# Nanobody mutations against a secreted protein from Streptomycetaceae

Target, a secreted protein from Streptomycetaceae (possibly one domain of it): MRRTERTLAVTALTACALIGVATGPAAASGDVLLPHPGPEGLVWVEEWTGDGGVASGGAWEKLPTVLTVACEGGGDVRVTMSQESEVAAFTVDCPAGEAAVGSVTMDPGVVRSGSFVIGVDASADTIRWALTVTQPES

Starting nanobody, numbered sequentially rather than by an antibody scheme: ELQLVESGGGLVQAGGSLTVSCAASGFTFSDYTMHWSRQAPGKERELVATILFGGRKNYADTVKGRFTISRDNAKNTLYLQMNSLKPEDTAMYYCARQQATRFGRMYWGQGTQVTVSG

In silico complex, binder last:
Amino acid sequence: MRRTERTLAVTALTACALIGVATGPAAASGDVLLPHPGPEGLVWVEEWTGDGGVASGGAWEKLPTVLTVACEGGGDVRVTMSQESEVAAFTVDCPAGEAAVGSVTMDPGVVRSGSFVIGVDASADTIRWALTVTQPES
Amino acid sequence: ELQLVESGGGLVQAGGSLTVSCAASGFTFSDYTMHWSRQAPGKERELVATILFGGRKNYADTVKGRFTISRDNAKNTLYLQMNSLKPEDTAMYYCARQQATRFGRMYWGQGTQVTVSG
């Protein structure tokens, strides 16, 4: 079942069974949905529209993993992160007039060392989204 | 326009050393995690080494202690120093960067061949 939009500036989202969901309206400026994540960043997808994904390596199992998605355009995106199997899934509501942000924090060990794939299934092909993955060291 | 061009491959004796390089253009190099992957004949491509935006490095177990990934952000160049080479290291070596696509694939260069003889 496809979710319709949320009209409020503040968005609360659910993550998969793993703990650590944070949501809120993005303080987006101009066309930038998510800023570069800085030195603890592993992935930065500055912008994509509609269904998409990204593959990367370099995850280290001793660190937590933060997966953040921002989106706009009316609808929602379903975000998955997979290695051998799905390690995270969550949905971000994407307001028509304002970008929203959702994230999940995974404890060390949830993401194994090595490669991963992130999928983003957008409810409409006009939804813009951005994505970061970080592994903070403290 | 995004380009990754590998060079420096060649034939080397077992136990020898070789450095391969990747010249990057068309993007802000320092903003991206960079990878080396390799593909031996008849095998799937495998991730060999990764260097993050901030310089943290990760290696496959099969090369840990023998290979060193590095980057020179001023020259937009990625390096892989390979020491104590074994015949099992024979492969096409690819520079790669993450890329959002409909299918979630990395962007790869054309590769540079490394052949380790025995």

All structures and outcomes came from computation, and none was measured experimentally.

## 1. R56L+T101Q

The R56L+T101Q mutant strongly underperformed the starting design in silico, so the start remained the reference. In CDR2, Arg56 had formed a hydrogen bond with target Gln135 and a salt bridge with target Glu137, whereas leucine only grazed target Pro39. In CDR3, Gln101 kept the backbone hydrogen bond to target Gly53, making the lost arginine the likelier cause.

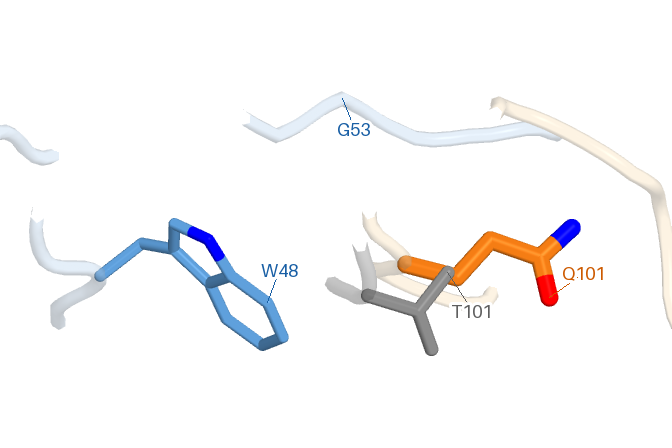
T101Q beside target Trp48 and Gly53, with the old side chain gray, the new one orange and target residues blue. Only one of the repeated predictions is pictured each time, with dashes for its possible hydrogen bonds; the discussion ignores those that don't recur across predictions.

## 2. D31F+R56N

Predicted affinity decreased with D31F+R56N, and the pair was dropped. In CDR1, Phe31 reproduced the aspartate's backbone hydrogen bond to target His36 and its packing against His36 and Trp44. Binder Asn56, shorter than arginine and uncharged, scarcely reached target Glu137, which again pointed to lost polar contacts.

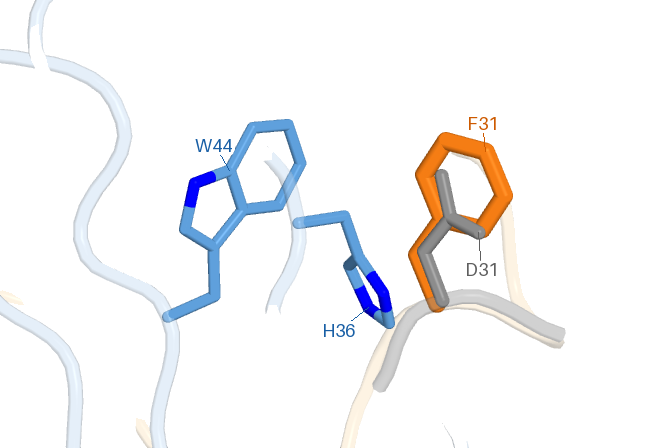
D31F with target His36 and Trp44.

## 3. T101G+M106F

The calculation favored T101G+M106F, which became the reference. Both CDR3 positions kept their partners: Gly101 bonded to the backbone of target Gly53, and Phe106 lay against target Ala55 and Ser56. Nearby, binder His35 and Gln98 traded some packing for hydrogen bonds, His35 to target Gly57 and Gln98 to target Leu42 and Ser56. A flexible glycine and a flat ring may together have seated the loop better along the target strand.

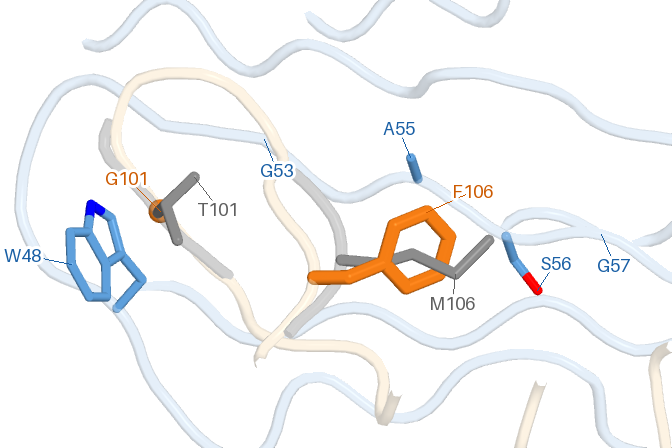
M106F and T101G with target Trp48, Gly53, Ala55 and Ser56.

## 4. N58E+G101T+F106M

N58E+G101T+F106M left predicted affinity about unchanged, and the reference stood. The restored Thr101 and Met106 made their earlier contacts. In CDR2, Glu58 kept the asparagine's packing against target Gly58 and also reached target Trp60. Since this mutant differed from the start only by N58E, the longer glutamate may have offset the reversions.

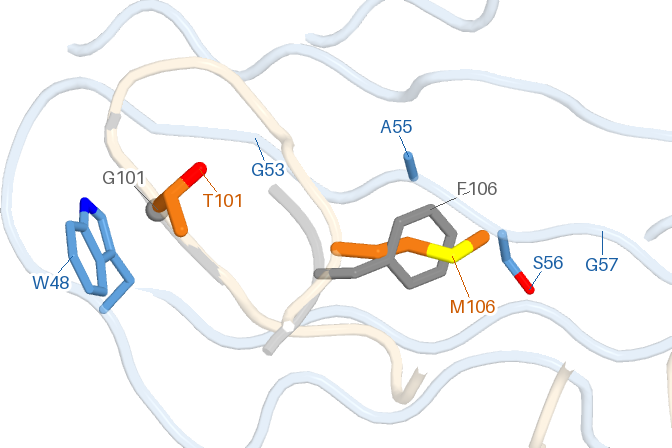
F106M and G101T near target Trp48, Gly53, Ala55 and Ser56.

## 5. D31T+Y32L+F53N

The calculation was essentially indifferent to D31T+Y32L+F53N, which was not kept. Binder Thr31 and Leu32 behaved like their predecessors. In CDR2, Phe53 had covered target His36, Pro37, Gly41, Leu42 and Val43, while asparagine instead hydrogen-bonded to His36. That bond, and a new one from binder Thr33 to target Gly41, may have compensated for the lost packing.

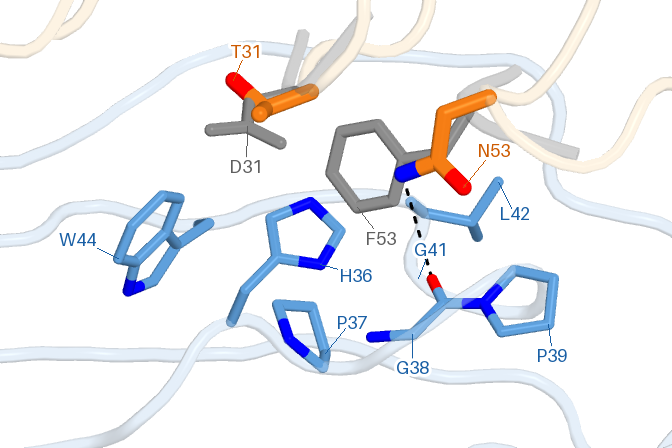
F53N and D31T with target His36, Pro37, Leu42 and Trp44.

## 6. G101I+F106L

G101I+F106L was predicted to bind much more weakly and was discarded. Ile101 retained the backbone bond to target Gly53, but Leu106 lost the phenylalanine's hold on target Ala55 and Ser56. A short, branched leucine may not span the gap that phenylalanine and methionine bridged, although isoleucine could also have strained the loop.

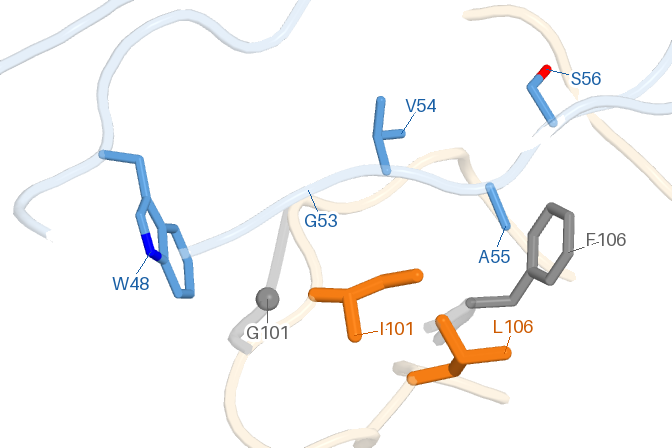
G101I and F106L beside target Trp48, Gly53, Ala55 and Ser56.

## 7. T33I+H35T+N58L

Predicted affinity fell sharply with T33I+H35T+N58L, leaving the reference in place. In CDR1, Ile33 touched target Leu42 but had no hydroxyl to bond with its backbone, and the shorter Thr35 lost the histidine's bond to target Gly57. Binder Leu58 moved from target Gly58 to Trp60, and binder Asp31 lost its packing. The missing CDR1 hydrogen bonds offered a plausible explanation.

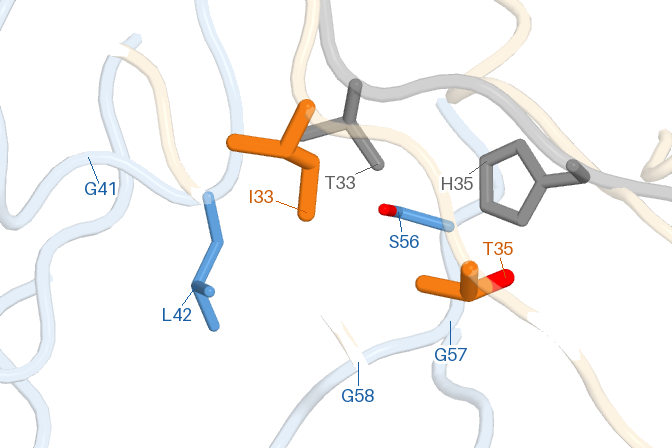
T33I and H35T with target Leu42, Gly57 and Gly58.

## 8. G54Y+F106W

G54Y+F106W was strongly disfavored by the calculation and set aside. Both larger residues added contact: Tyr54 in CDR2 packed against target Gly38 and Pro39, where glycine had only brushed Pro39, and Trp106 extended to target Gly57. However, binder His35 lost its bond to that glycine, and binder Phe53 left target Leu42. The added bulk may have displaced its neighbors.

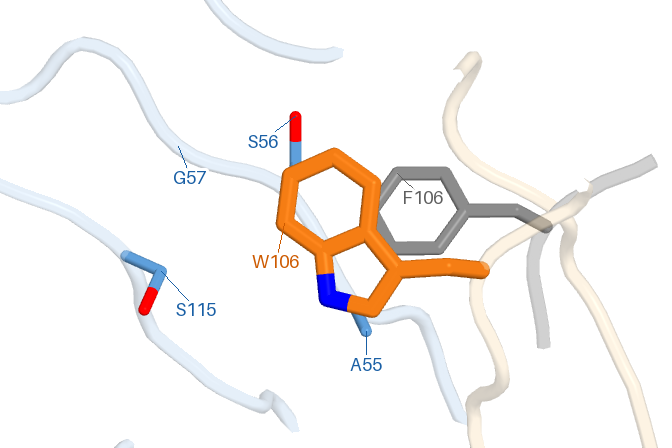
F106W with target Ala55, Ser56, Gly57 and Ser115.

## 9. T50K+L52K+F53L

T50K+L52K+F53L underperformed by a wide margin in silico and was dropped. In the reference, binder Thr50 had rested on target Gly57 and Gly58, Leu52 on target Leu42, and Phe53 on the adjoining patch. The mutant could not be placed reliably, so its contacts were unknown. Burying charged lysines against this largely nonpolar surface was probably costly.

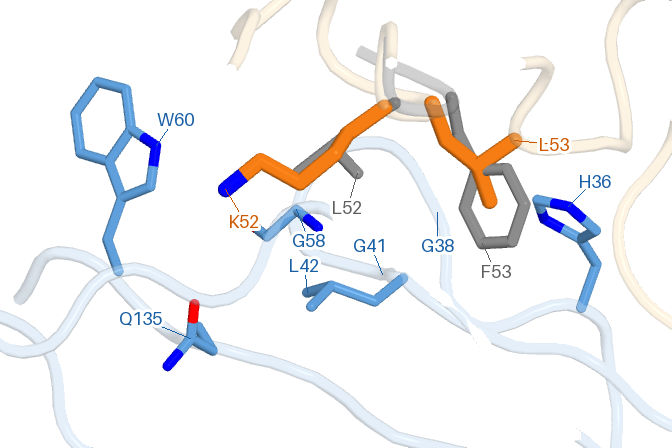
F53L and L52K laid onto the earlier design's pose, near target His36, Leu42, Gly58 and Trp60.

## 10. Y32D+R56T+A100D

A large decrease in predicted affinity ruled out Y32D+R56T+A100D. In CDR3, Ala100 had nestled against target Val45 and Trp48, a hydrophobic spot likely to disfavor a carboxylate, and Asp100 made only glancing contact. Binder Tyr32 and Arg56 had been loosely engaged in this reference, and their replacements gained no firm contact. The nanobody also shifted, losing hydrogen bonds to target His36 and Gly57.

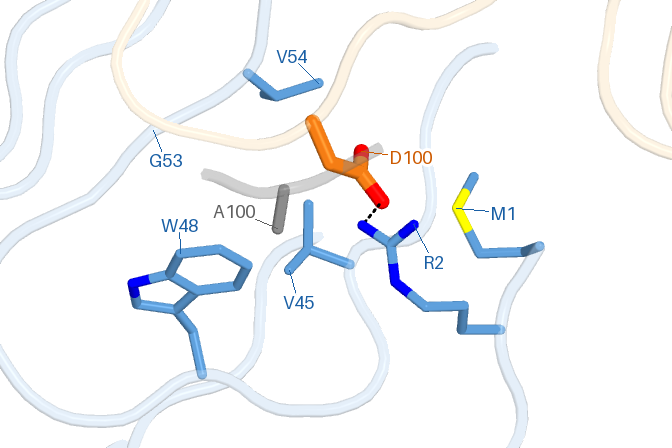
A100D beside target Val45, Trp48, Gly53 and Val54.

## 11. Q98P+R102P+R105G

Predicted affinity increased with Q98P+R102P+R105G, and this CDR3 mutant became the reference. Pro98 gave up the glutamine's hydrogen bonds and packed against target Ser56, to which binder His35 now bonded. Pro102 settled against target Trp48, which arginine had only skimmed. Gly105 formed a backbone bond with target Ala55, where Arg105 had made no lasting contact. The prolines may have stiffened the loop while glycine let it approach the strand.

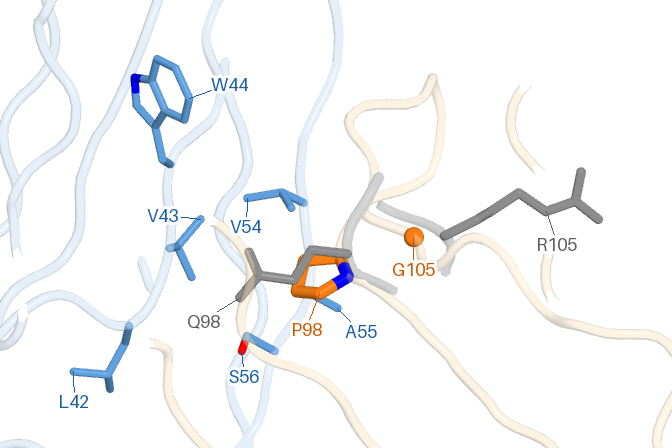
Q98P and R105G with target Leu42, Val43, Ala55 and Ser56.

## 12. D31Y+F53M

D31Y+F53M outperformed the reference in silico and replaced it. Tyr31 kept the aspartate's contacts with target His36 and Trp44, perhaps covering their rings more fully. Met53 released target His36 but held the rest of the phenylalanine's patch, and binder Gly54 regained a backbone bond to target Pro39 seen in the starting design. The flexible methionine may have let CDR2 sit closer, though neither mutation was tested alone.

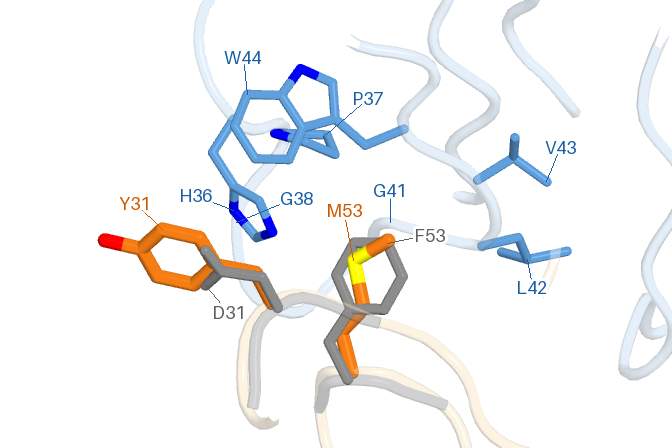
F53M and D31Y with target His36, Pro37, Leu42 and Trp44.

## 13. Y31T+M53F

Y31T+M53F was predicted to bind more weakly and was not adopted. Thr31 kept the tyrosine's partners with a smaller side chain, and Phe53 again touched target His36. The bond from binder Gly54 to target Pro39 disappeared, as did the packing of binder Ala100 against target Trp48. This suggested that tyrosine and methionine, as a pair, supported neighboring contacts.

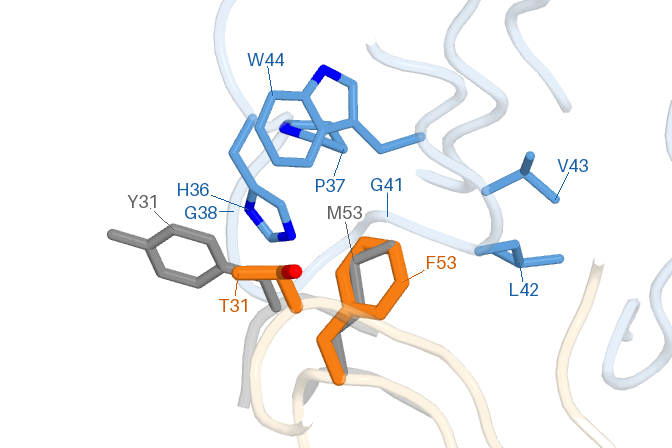
M53F and Y31T near target His36, Pro37, Leu42 and Trp44.

## 14. G54W+F106R

The calculation heavily disfavored G54W+F106R, so the reference stayed. Trp54 replaced the glycine's backbone bond to target Pro39 with packing. Arg106 still lay against target Ala55 and Ser56 and added a bond to the serine's backbone. Meanwhile, binder His35 lost its bond to target Gly57 and Met53 left target Pro37, suggesting crowding like that in mutant 8.

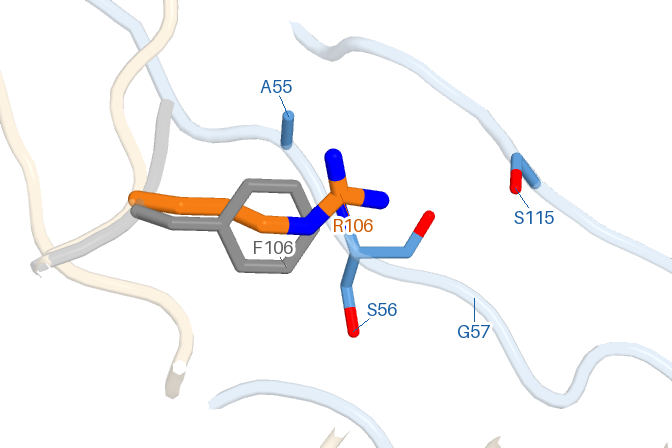
F106R beside target Ala55, Ser56, Gly57 and Ser115.

## 15. G101V+G104N+F106P

With G101V+G104N+F106P, predicted affinity dropped steeply, and the mutant was discarded. Val101 preserved the backbone bond to target Gly53, but Asn104 lost the glycine's light contact and Pro106 lost the phenylalanine's packing. The bonds from binder Gly105 and His35 to target Ala55 and Gly57 also vanished, as though this end of CDR3 had lifted off the strand.

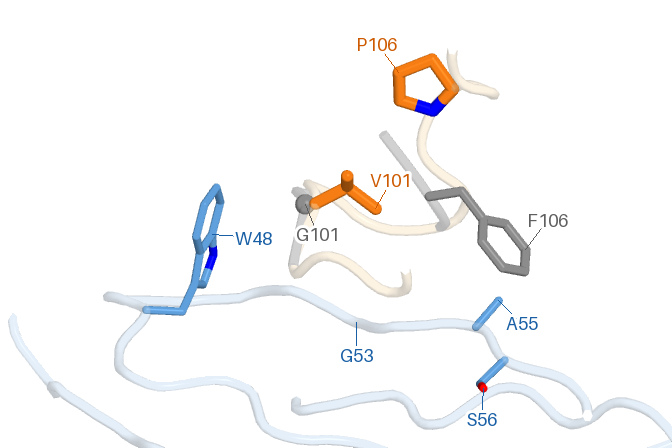
G101V and F106P with target Trp48, Gly53, Ala55 and Ser56.

## 16. T33L+N58L+G105F

T33L+N58L+G105F fell far below the reference in silico and was not kept. Leu33 packed against target Leu42 without the threonine's hydrogen bond, and Phe105 lost the glycine's backbone bond to target Ala55. Binder Leu58 still met target Gly58, while binder Tyr31, Thr50 and Met53 each lost some packing. Hydrophobic bulk appeared to be a poor substitute for these bonds.

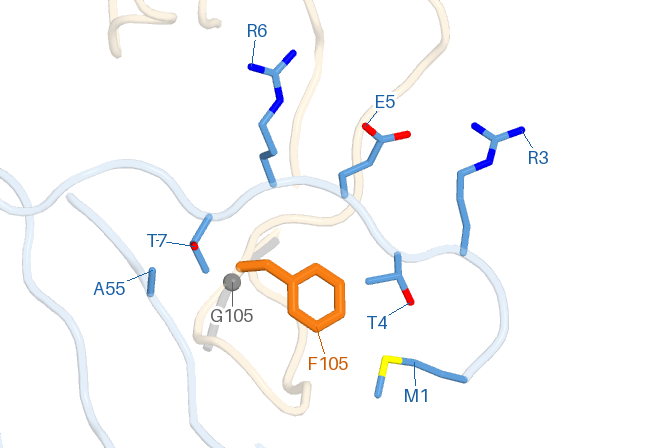
G105F with target Ala55 and N-terminal target residues including Met1 and Arg3.

## 17. T50Y+M53K+R56L

Much weaker binding was predicted for T50Y+M53K+R56L, and the reference was retained. No dependable model of the complex emerged, so only the old contacts offered clues. Tyr50 may have been too large against target Gly57 and Gly58, and Lys53 too polar for the patch around target Leu42. Leu56 lacked the groups with which arginine had bonded to target Gly58 and Gln135.

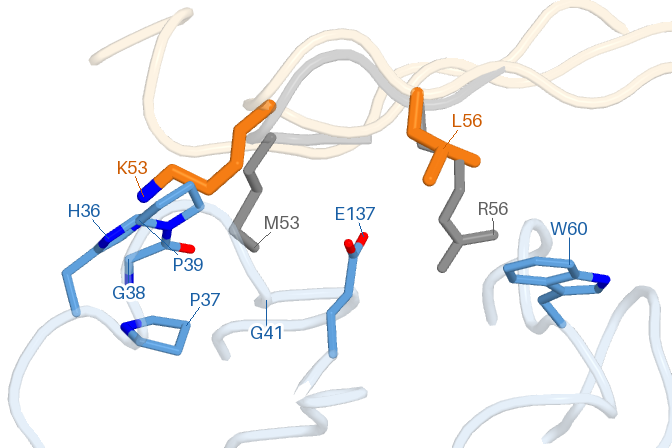
M53K and R56L laid onto the earlier design's pose, near target Pro37, Pro39, Trp60 and Glu137.

## 18. P98L+G101T+P102N

P98L+G101T+P102N underperformed in silico and was not carried forward. Leu98 packed against target Val43 and Val54 instead of Ser56, Thr101 kept its backbone bond, and Asn102 only brushed target Trp48. Binder Gly105, though unchanged, lost its bond to target Ala55, consistent with the prolines having helped to shape the loop.

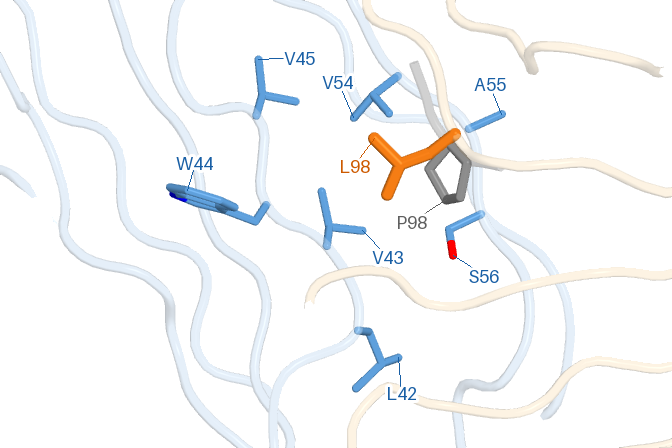
P98L with target Val43, Val54, Ala55 and Ser56.

## The final design and what the predictions favored

Mutant 12 was the best overall and far outperformed the start in silico. It carried D31Y+F53M+Q98P+T101G+R102P+R105G+M106F, and its interface was modelled with confidence.

Final sequence: ELQLVESGGGLVQAGGSLTVSCAASGFTFSYYTMHWSRQAPGKERELVATILMGGRKNYADTVKGRFTISRDNAKNTLYLQMNSLKPEDTAMYYCARPQAGPFGGFYWGQGTQVTVSG

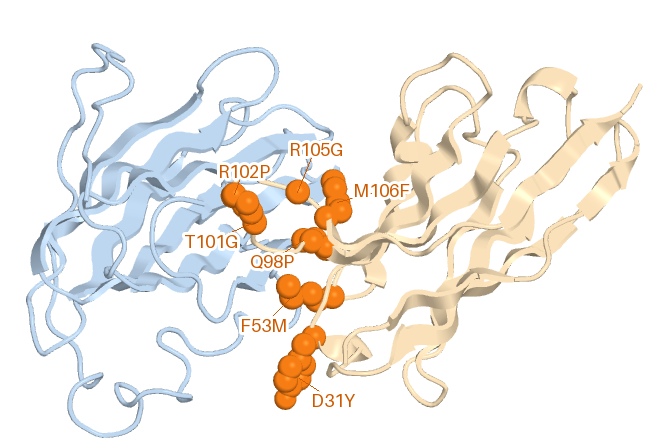
The final complex, with the target pale blue, the binder pale orange and side chains that differ from the start as orange spheres.

Because mutations came in groups, preferences at single positions remained inferences. Along the target strand from Gly53 to Gly58, rich in small residues, the predictions favored a CDR3 that paired backbone to backbone through Gly101 and Gly105, apparently shaped by Pro98 and Pro102. Compact, nonpolar Ala100 and Pro102 suited target Trp48, and Phe106 suited target Ala55 and Ser56.

In CDR1, the predictions favored the hydrogen-bonding side chains Thr33 and His35 facing the target backbone, with Tyr31 against target His36 and Trp44. In CDR2, they favored a small Thr50, nonpolar Leu52 and Met53 around target Leu42, Gly54 beside target Pro39, and a long Arg56 reaching target Gln135. Asparagine at binder position 53 and glutamate at 58 appeared tolerable.

The changes to avoid, as judged from disfavored mutants, were charge at binder positions 50, 52, 53 or 100, bulky rings at 50, 54 or 105, aliphatic residues at 33, and removal of Arg56. Leucine, proline, tryptophan and arginine at 106 likewise appeared only in strongly disfavored mutants. Overall, the predictions favored a close fit to the target's backbone over added side-chain bulk.